Interviewer: What are we starting from? The target is a hydrogenase maturation protease from Chloroflexota, possibly one domain of it: MKTLVLGLGNPLLCDDAVGLHTVRRLQPLLSGAADVEVDEDYRGGLRLMERLIGFDRAIIVDAICSGAAPGTVHRLSPDGIPTQHSASAHDANLRTALEFGRQAGAQLPADDRILLIGIEASDVLSFRESLTPEVQAAIPGAVRMILEELEAGRGKT
The starting binder, an 84-residue minibinder: DDEDDEEEELIRRLREQEADLDEAARDIVRAFKRIVRAFKRRHGDAGNDAAPELIDEMRQNKKDLLNEVEPTKARIRQYIRRRQ

A model of the two together, with the target as the first chain:
């Protein structure tokens, strides 16, 4: 079983980088785990779908703008992404890309093996490399949630 | 002047990102061509004619991804211009 943990975002757009910061915190904690790959990307939809090829499970970490308080951490599936709110531009077309990729013969994880961790953002427009305080404060909780998810997958062994 | 050095470094990184976004746009187009070709290969020579709605959905997916890239590049250029 092979798992991808992928942080999405633009590192120069303030809170849009929260997924990147989260997986950077995870990297040293997972460096000895041969069954887990940790990576960063800023591309969604088609490119995100291609990155998932060959994995049995994926955890995708991204900023979300859904109207909840900044720093709120959401657990979502590809089916549960709010379409009209466009919770994240990076995630907006993932379901469609997955369906097409599977019809094209790509080896992709099942929808119930793809977890989206959405961290509610405050500012995704300012050009700066730092996060707002509320969003920064959410990272330890998001890290714990991801580690628990990874450990639950291993509990079968 | 420490603030000037930080601003110059941010501008440098934004110029790098502008170039990276150009490559990202090309990558999106290449990915679209790659997955459509794979789809057509599995569905035979008439694959494009056999599933036009699915291919149209992937064209829209490509457009949506490109529509994220171009506005960001424009905002980068505007930001740099205002600081020069």
């Amino acid at each position: 079983m092979k798992t991808l943990v992928l942080g999405l975002g633009n590192p120069l757009l303030c809170d849009d980088a929260v997924g990147l910061h989260t997986v950077r915190r995870l990297q040293p904690l997972l460096s000895g785990a041969a069954d887990v790959e940790v990576d960063e990307d800023y591309r969604g939809g088609l490119r995100l779908m291609e990155r998932l090829i060959g994995f049995d499970r994926a955890i995708i970490v991204d900023a979300i703008c859904s109207g909840a308080a900044p720093g709120t951490v959401h657990r979502l599936s590809p089916d549960g992404i709010p379409t009209q709110h466009s919770a994240s531009a990076h995630d907006a077309n993932l379901r469609t890309a997955l369906e097409f990729g599977r019809q094209a013969g790509a080896q992709l994880p099942a929808d119930d093996r793809i977890l989206l961790i959405g961290i509610e953002a405050s500012d995704v427009l300012s050009f700066r490399e730092s996060l707002t305080p509320e969003v920064q404060a959410a990272i330890p909780g998001a890290v714990r949630m991801i580690l628990e998810e990874l450990e639950a997958g291993r509990g079968k062994t | 002047d420490d603030e000037d050095d930080e601003e110059e470094e941010l501008i440098r990184r934004l110029r790098e990102q502008e170039a990276d976004l150009d490559e990202a746009a090309r990558d999106i187009v290449r990915a679209f061509k790659r997955i459509v070709r794979a789809f057509k290969r599995r569905h035979g020579d008439a694959g494009n004619d056999a599933a036009p709605e699915l291919i149209d959905e992937m064209r829209q997916n490509k457009k949506d991804l490109l529509n994220e890239v171009e506005p960001t590049k424009a905002r980068i250029r505007q930001y740099i211009r205002r600081r020069q």

Designer: Every structure and every binding effect discussed here is computed by a prediction model; none comes from a laboratory test.

Interviewer: Where does the binder sit?

Designer: Two binder helices lie across the target. At one end, binder Leu10, Leu14, Ile76 and Tyr79 gather around target Phe127, while Arg13 pairs with target Glu129. In the middle, Ile35, Phe39, Leu54, Ile55 and Met58 cover target Phe100 and its neighbors. Between these greasy patches the target is more polar, with Asp41, Arg43, Arg47 and Glu50 near the first helix and Gly44, Gly45 and Leu46 near binder Leu65 on the second.

Interviewer: Take the first mutant. What's the binding verdict on Arg75 to Phe?

Designer: Unfavorable: much weaker binding is predicted, so the parent stays. In the second helix, Arg75's side chain hydrogen-bonds to the backbone of target Leu125 and also touches Phe127. Phe75 keeps only the Phe127 contact. The likely reason is polarity, since a Phe side chain cannot make that hydrogen bond. Some first-helix contacts fade too, including Arg13's packing against Glu129.

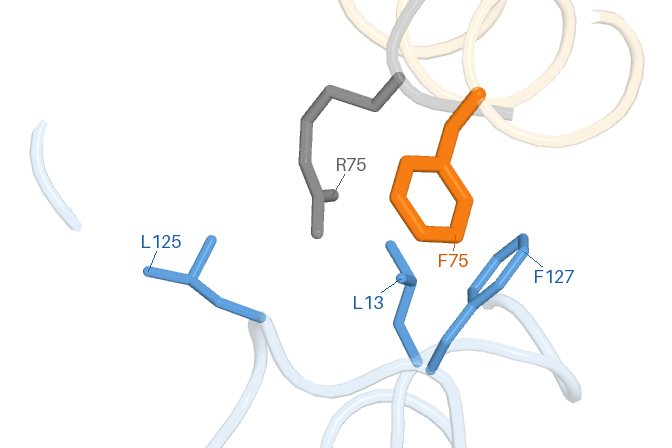
Arg75 to Phe, with the old side chain in gray, the new one in orange and target Leu13, Leu125 and Phe127 in blue. These views use one predicted model apiece and draw its polar contacts as dashes; the text counts only contacts that most of the models share.

Interviewer: Next, a double change on the same parent. Do Arg13 to Tyr and Met58 to Ile make the binder–target association less stable?

Designer: Yes, much less stable by prediction, and the parent is kept. Arg13 forms a salt bridge with target Glu129 and lies against Leu12; Met58 reaches Leu46, Thr96, Ala97 and Phe100. The mutant's predicted pose is too uncertain to read new contacts from. Tyr13 lacks the positive charge that pairs with Glu129, which may contribute, but the two changes can't be separated.

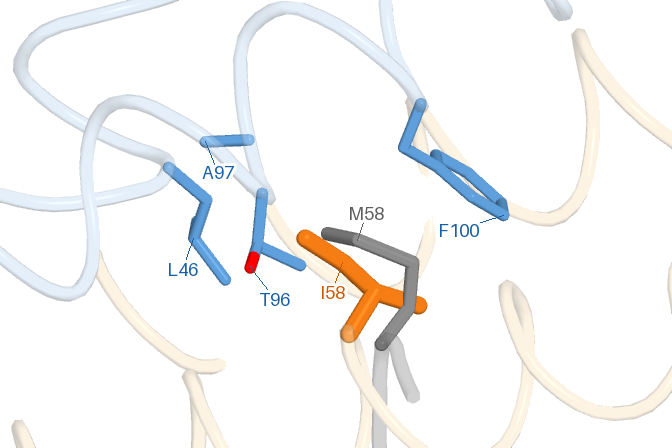
Met58 to Ile, shown with target Leu46, Thr96, Ala97 and Phe100.

Interviewer: Now Glu68 to Thr with Ile76 to Leu, both in the second helix. Is that mutant predicted to bind the target more strongly?

Designer: No, it appears to bind far more weakly, and the parent is unchanged. Glu68 rests on target Ala89, and the shorter Thr68 makes no lasting contact. Leu76 still meets Phe127, as Ile76 does. Nearby, Leu65 lets go of Leu46. Those losses look modest for so large a predicted drop, so the contacts don't fully explain it.

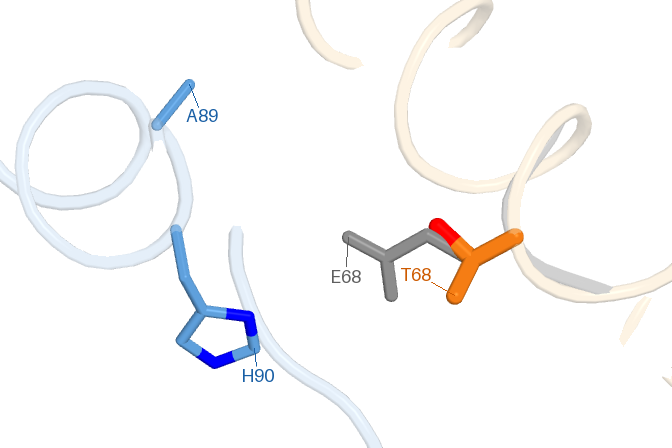
Glu68 to Thr, shown with target Ala89 and His90.

Interviewer: Quick sanity check on Asp64 to Thr plus Tyr79 to Ser: gain, loss, or wash?

Designer: A predicted loss, and a large one; the parent holds. Asp64 hydrogen-bonds to target Asn93, whereas Thr64 has no steady partner. Tyr79 sits against Phe127, and Ser79 still touches it, though with a small polar side chain in place of an aromatic ring. That smaller surface may matter. Leu65 also loses Gly44, Gly45 and Leu46, and neither change can be blamed alone.

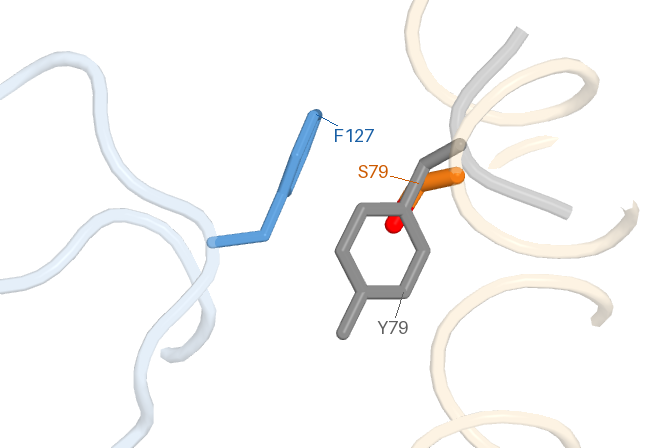
Tyr79 to Ser, shown with target Phe127.

Interviewer: What happens to binding if we go with Asp27 to Gln and Asp64 to Pro?

Designer: It gets weaker, according to the model, so we keep the parent. Asp27, on the first helix, has a salt bridge with target Arg43. Gln27 is neutral and only grazes Arg43 and Arg47. Pro64 gives up the hydrogen bond to Asn93 and scarcely meets that residue. Ile35, Phe39 and Ile55 each lose a contact in the Phe100 region as well. Lost charge and polarity may both contribute, in unknown shares.

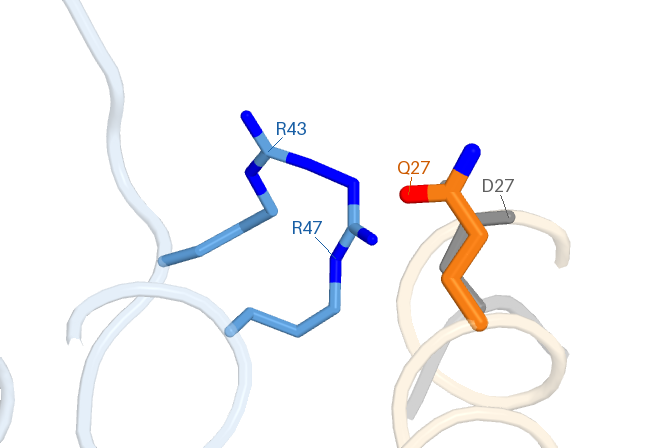
Asp27 to Gln, shown with target Arg43 and Arg47.

Interviewer: Explain whether Asp27 to Glu, on its own, gains or loses affinity for the target compared with the parent.

Designer: Neither; predicted affinity is about the same, and the parent remains. The longer Glu27 trades the salt bridge with Arg43 for contact with Arg47, but comes close to target Glu50, which is also negative. The attraction and repulsion may roughly cancel. Asp64's hydrogen bond to Asn93 disappears here too, without a clear predicted penalty overall.

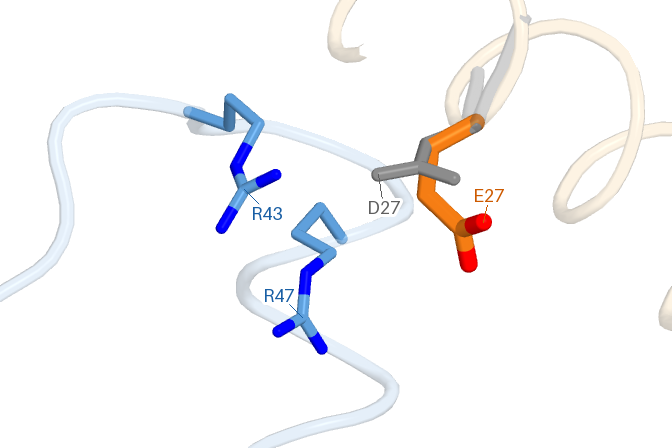
Asp27 to Glu, shown with target Arg43 and Arg47.

Interviewer: Back to position 68. What's the binding verdict on Glu68 to His?

Designer: Indifferent: no real change is predicted, and the parent is retained. Glu68's contact with Ala89 gives way to a faint brush with target Ala87 and Ser88. Asp64 loses its bond to Asn93 and Leu65 its contact with Leu46. A plausible reading is that Glu68 contributes little in this parent.

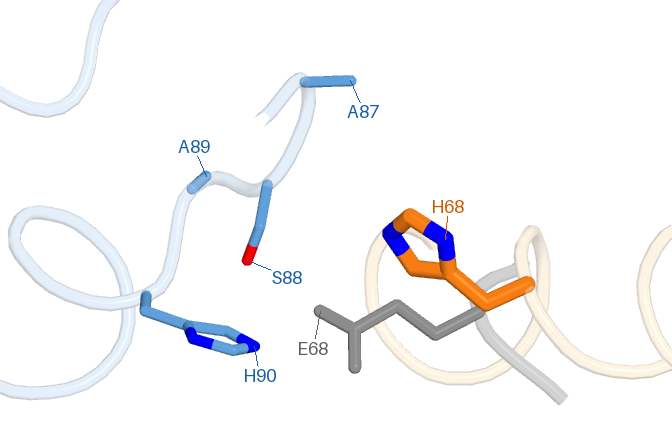
Glu68 to His, shown with target Ala87, Ser88, Ala89 and His90.

Interviewer: Another pair: Ala31 to Ile on the first helix and Leu65 to Glu on the second. Does it make the association less stable?

Designer: No, the predicted association becomes more stable, and this mutant is the new parent. Ala31 touches only target Arg47; the larger Ile31 also reaches Leu46 and Glu50. Glu65 keeps Leu65's contacts with Gly44, Gly45 and Leu46, and its side chain adds a hydrogen bond to the backbone of Leu46. Added size and added polarity may both help, but this mutant can't divide the credit.

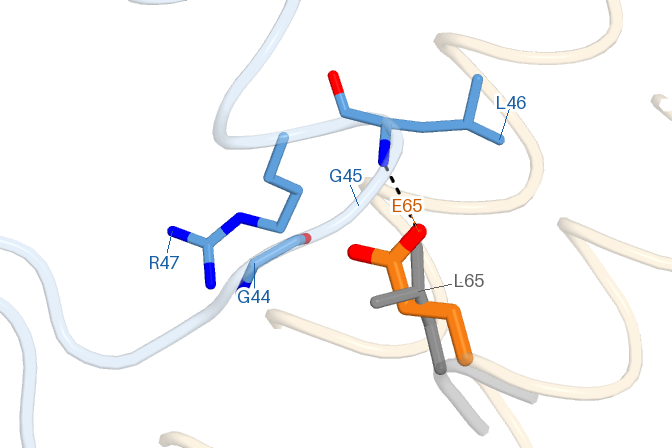
Leu65 to Glu, shown with target Gly44, Gly45, Leu46 and Arg47.

Interviewer: On that new parent, is Val36 to Tyr predicted to bind the target more strongly?

Designer: No, it appears comparable, so the parent doesn't move. Val36 lies against target Phe100 from the first helix, and Tyr36 does the same. Phe32 picks up Phe100 and Leu54 picks up Glu99, yet the prediction barely shifts. Perhaps the Phe100 patch is already well covered, leaving an extra aromatic ring little to add.

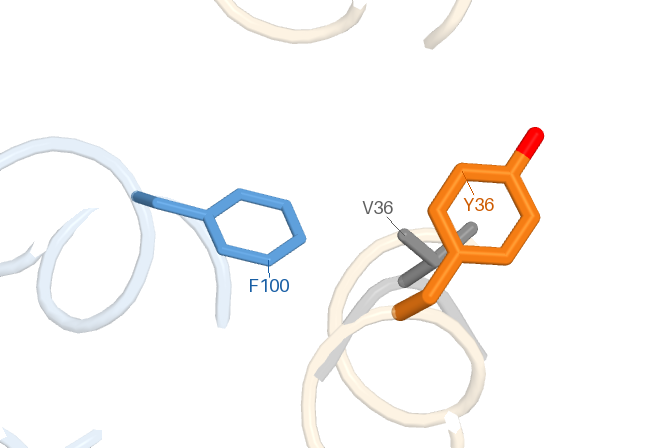
Val36 to Tyr, shown with target Phe100.

Interviewer: Quick check on Glu65 to Leu, which keeps Ile31 in place: gain, loss, or wash?

Designer: Loss: binding is predicted to weaken, and the parent keeps Glu65. Leu65 has only loose contact with Gly44, Gly45 and Leu46, and no hydrogen bond to Leu46's backbone. Its nonpolar side chain can't form one, which probably explains part of the drop. Ile35 gains Gly101 and Ala104, but that doesn't make up for it. This isolates position 65: with Ile31 present, Glu is favored over Leu.

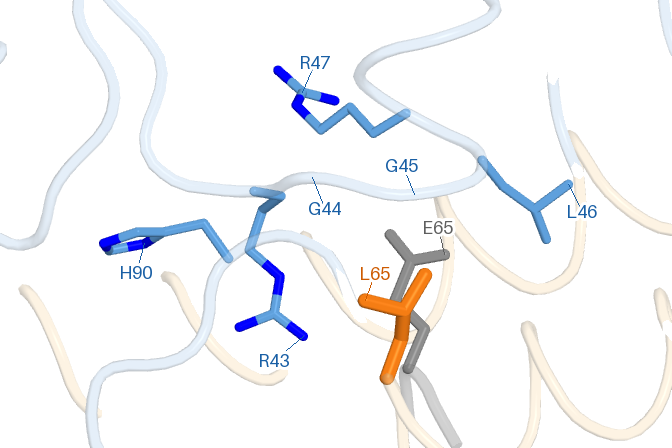
Glu65 to Leu, shown with target Arg43, Gly44, Gly45, Leu46, Arg47 and His90.

Interviewer: And Glu68 to Asp? What happens to binding if we go with that?

Designer: Nothing much; it's predicted to be roughly unchanged, and the parent carries on. In this parent Glu68 has no lasting contact with the target, and neither does Asp68. The charge is the same and only the length differs, so a neutral result is unsurprising.

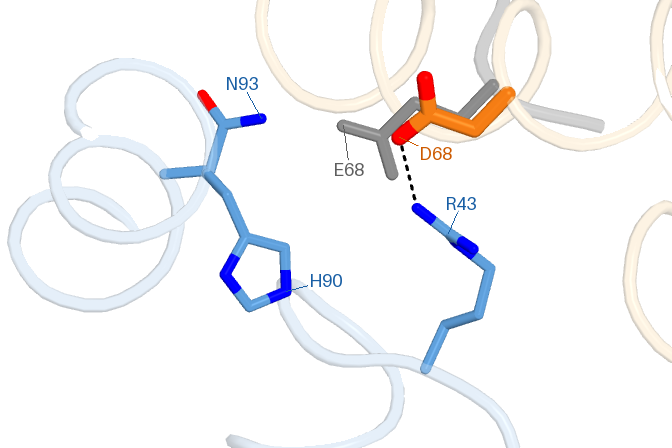
Glu68 to Asp, shown with target Arg43, His90 and Asn93.

Interviewer: Explain whether Ile28 to Lys combined with Glu65 to His gains or loses affinity compared with the parent.

Designer: It loses affinity, by a wide margin in the prediction, so the parent stands. Ile28 leans on target Arg47 from the first helix; Lys28 makes only slight contact with Gly44 and Leu46. His65 has no steady contact at all, so Glu65's hydrogen bond is gone. That loss probably contributes, given the result with Leu65, but Lys28's share is unknown.

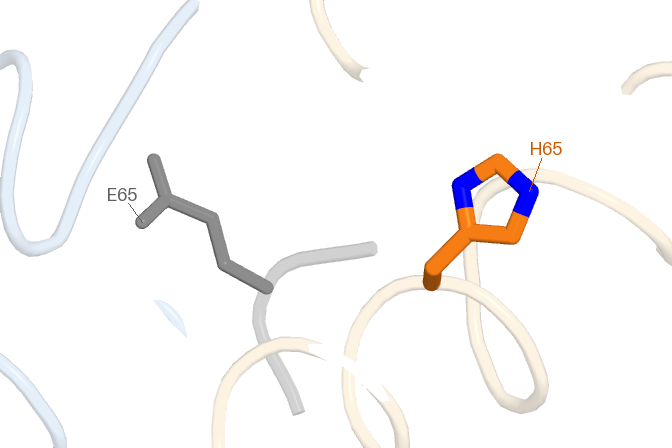
Glu65 to His, with the old binder laid onto the new pose and no target residue close enough to be drawn.

Interviewer: Position 27 again, this time with the charge reversed. What's the binding verdict on Asp27 to Arg?

Designer: Favorable: stronger binding is predicted, and this mutant becomes the parent. Asp27 merely touches Arg47 in the previous parent. Arg27 forms salt bridges with target Asp41 and Glu50, and those two attractions plausibly outweigh its closeness to the like-charged Arg47. Gln17 also gains a hydrogen bond to Tyr42, and Ile35 gains Gly101 and Ala104.

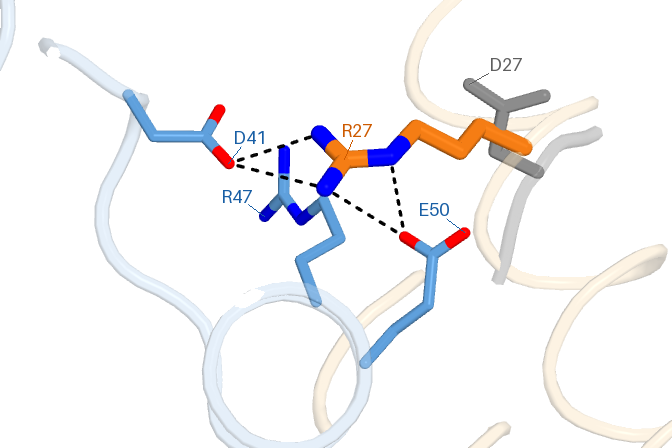
Asp27 to Arg, shown with target Asp41, Arg47 and Glu50.

Interviewer: Does Lys62 to Met make the association less stable?

Designer: No, predicted stability is about the same, and the parent is untouched. Lys62, on the second helix, lies against target Leu46, and so does Met62. Lys62 has no salt bridge to lose, which may be why swapping its charge for a nonpolar side chain costs little.

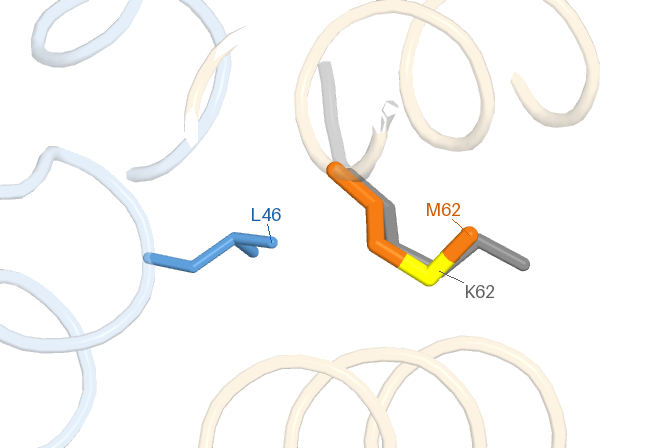
Lys62 to Met, shown with target Leu46.

Interviewer: Then Arg13 to Lys with Glu57 to Ala. Is that mutant predicted to bind the target more strongly?

Designer: No, it appears comparable, so the parent is kept. Lys13 retains the positive charge, the salt bridge with Glu129 and the contact with Leu12, which may explain the steadiness at that end. Ala57 is smaller and hardly meets Thr96, where Glu57 had packed. Glu65 loses its contact with Gly45. Offsetting effects can't be ruled out in a pair.

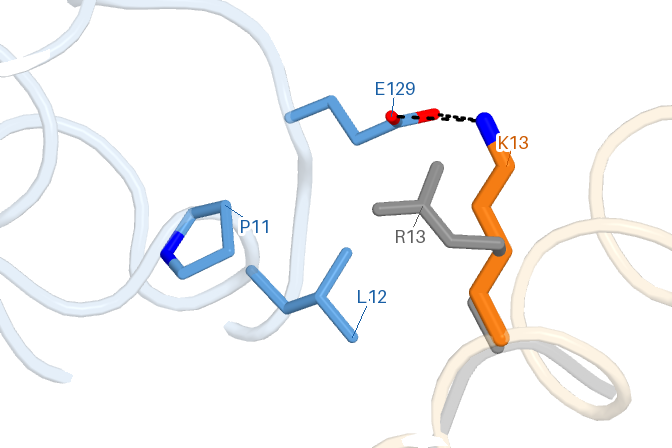
Arg13 to Lys, shown with target Pro11, Leu12 and Glu129.

Interviewer: So which design is the overall best?

Designer: The one carrying Asp27 to Arg, Ala31 to Ile and Leu65 to Glu, predicted to bind better than the start: DDEDDEEEELIRRLREQEADLDEAARRIVRIFKRIVRAFKRRHGDAGNDAAPELIDEMRQNKKDELNEVEPTKARIRQYIRRRQ
In its modelled complex, Glu65 also forms a salt bridge with target Arg47.

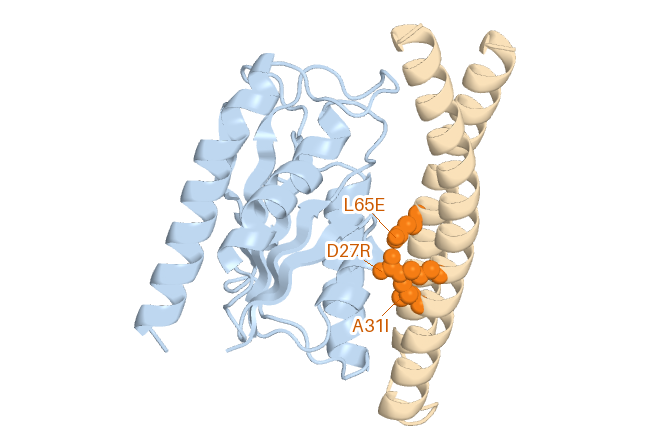
The whole final complex, with the target in pale blue, the binder in pale orange and the side chains that differ from the start as orange spheres.

Interviewer: What does this target want from a binder?

Designer: The predictions favor nonpolar cover at both ends: Ile35, Phe39, Leu54, Ile55 and Met58 around Phe100, and Leu10, Leu14, Ile76 and Tyr79 around Phe127. Most of those positions are untested, and the changes at 58, 76 and 79 came only in pairs predicted to be much worse, so altering them is a risk rather than a proven fault.

Between the patches, they favor matched polarity. Position 27 does best with a long positive side chain that reaches Asp41 and Glu50; Glu there is no better than Asp. Position 65 wants Glu, with Leu weaker on its own and His much weaker alongside Lys28. Ile31 looks useful, but is never tested apart from Glu65.

Keep Arg75, whose replacement by Phe alone is predicted to be costly. A positive charge at 13 looks sensible opposite Glu129, though both tests there involve a second change. Positions 36 and 62 tolerate the single changes tried, and 68 accepts His or Asp, so they offer room for other design needs. Above all, avoid giving up a side chain's hydrogen bond to the target backbone for nonpolar contact alone: at 65 and 75, that trade is predicted to weaken binding.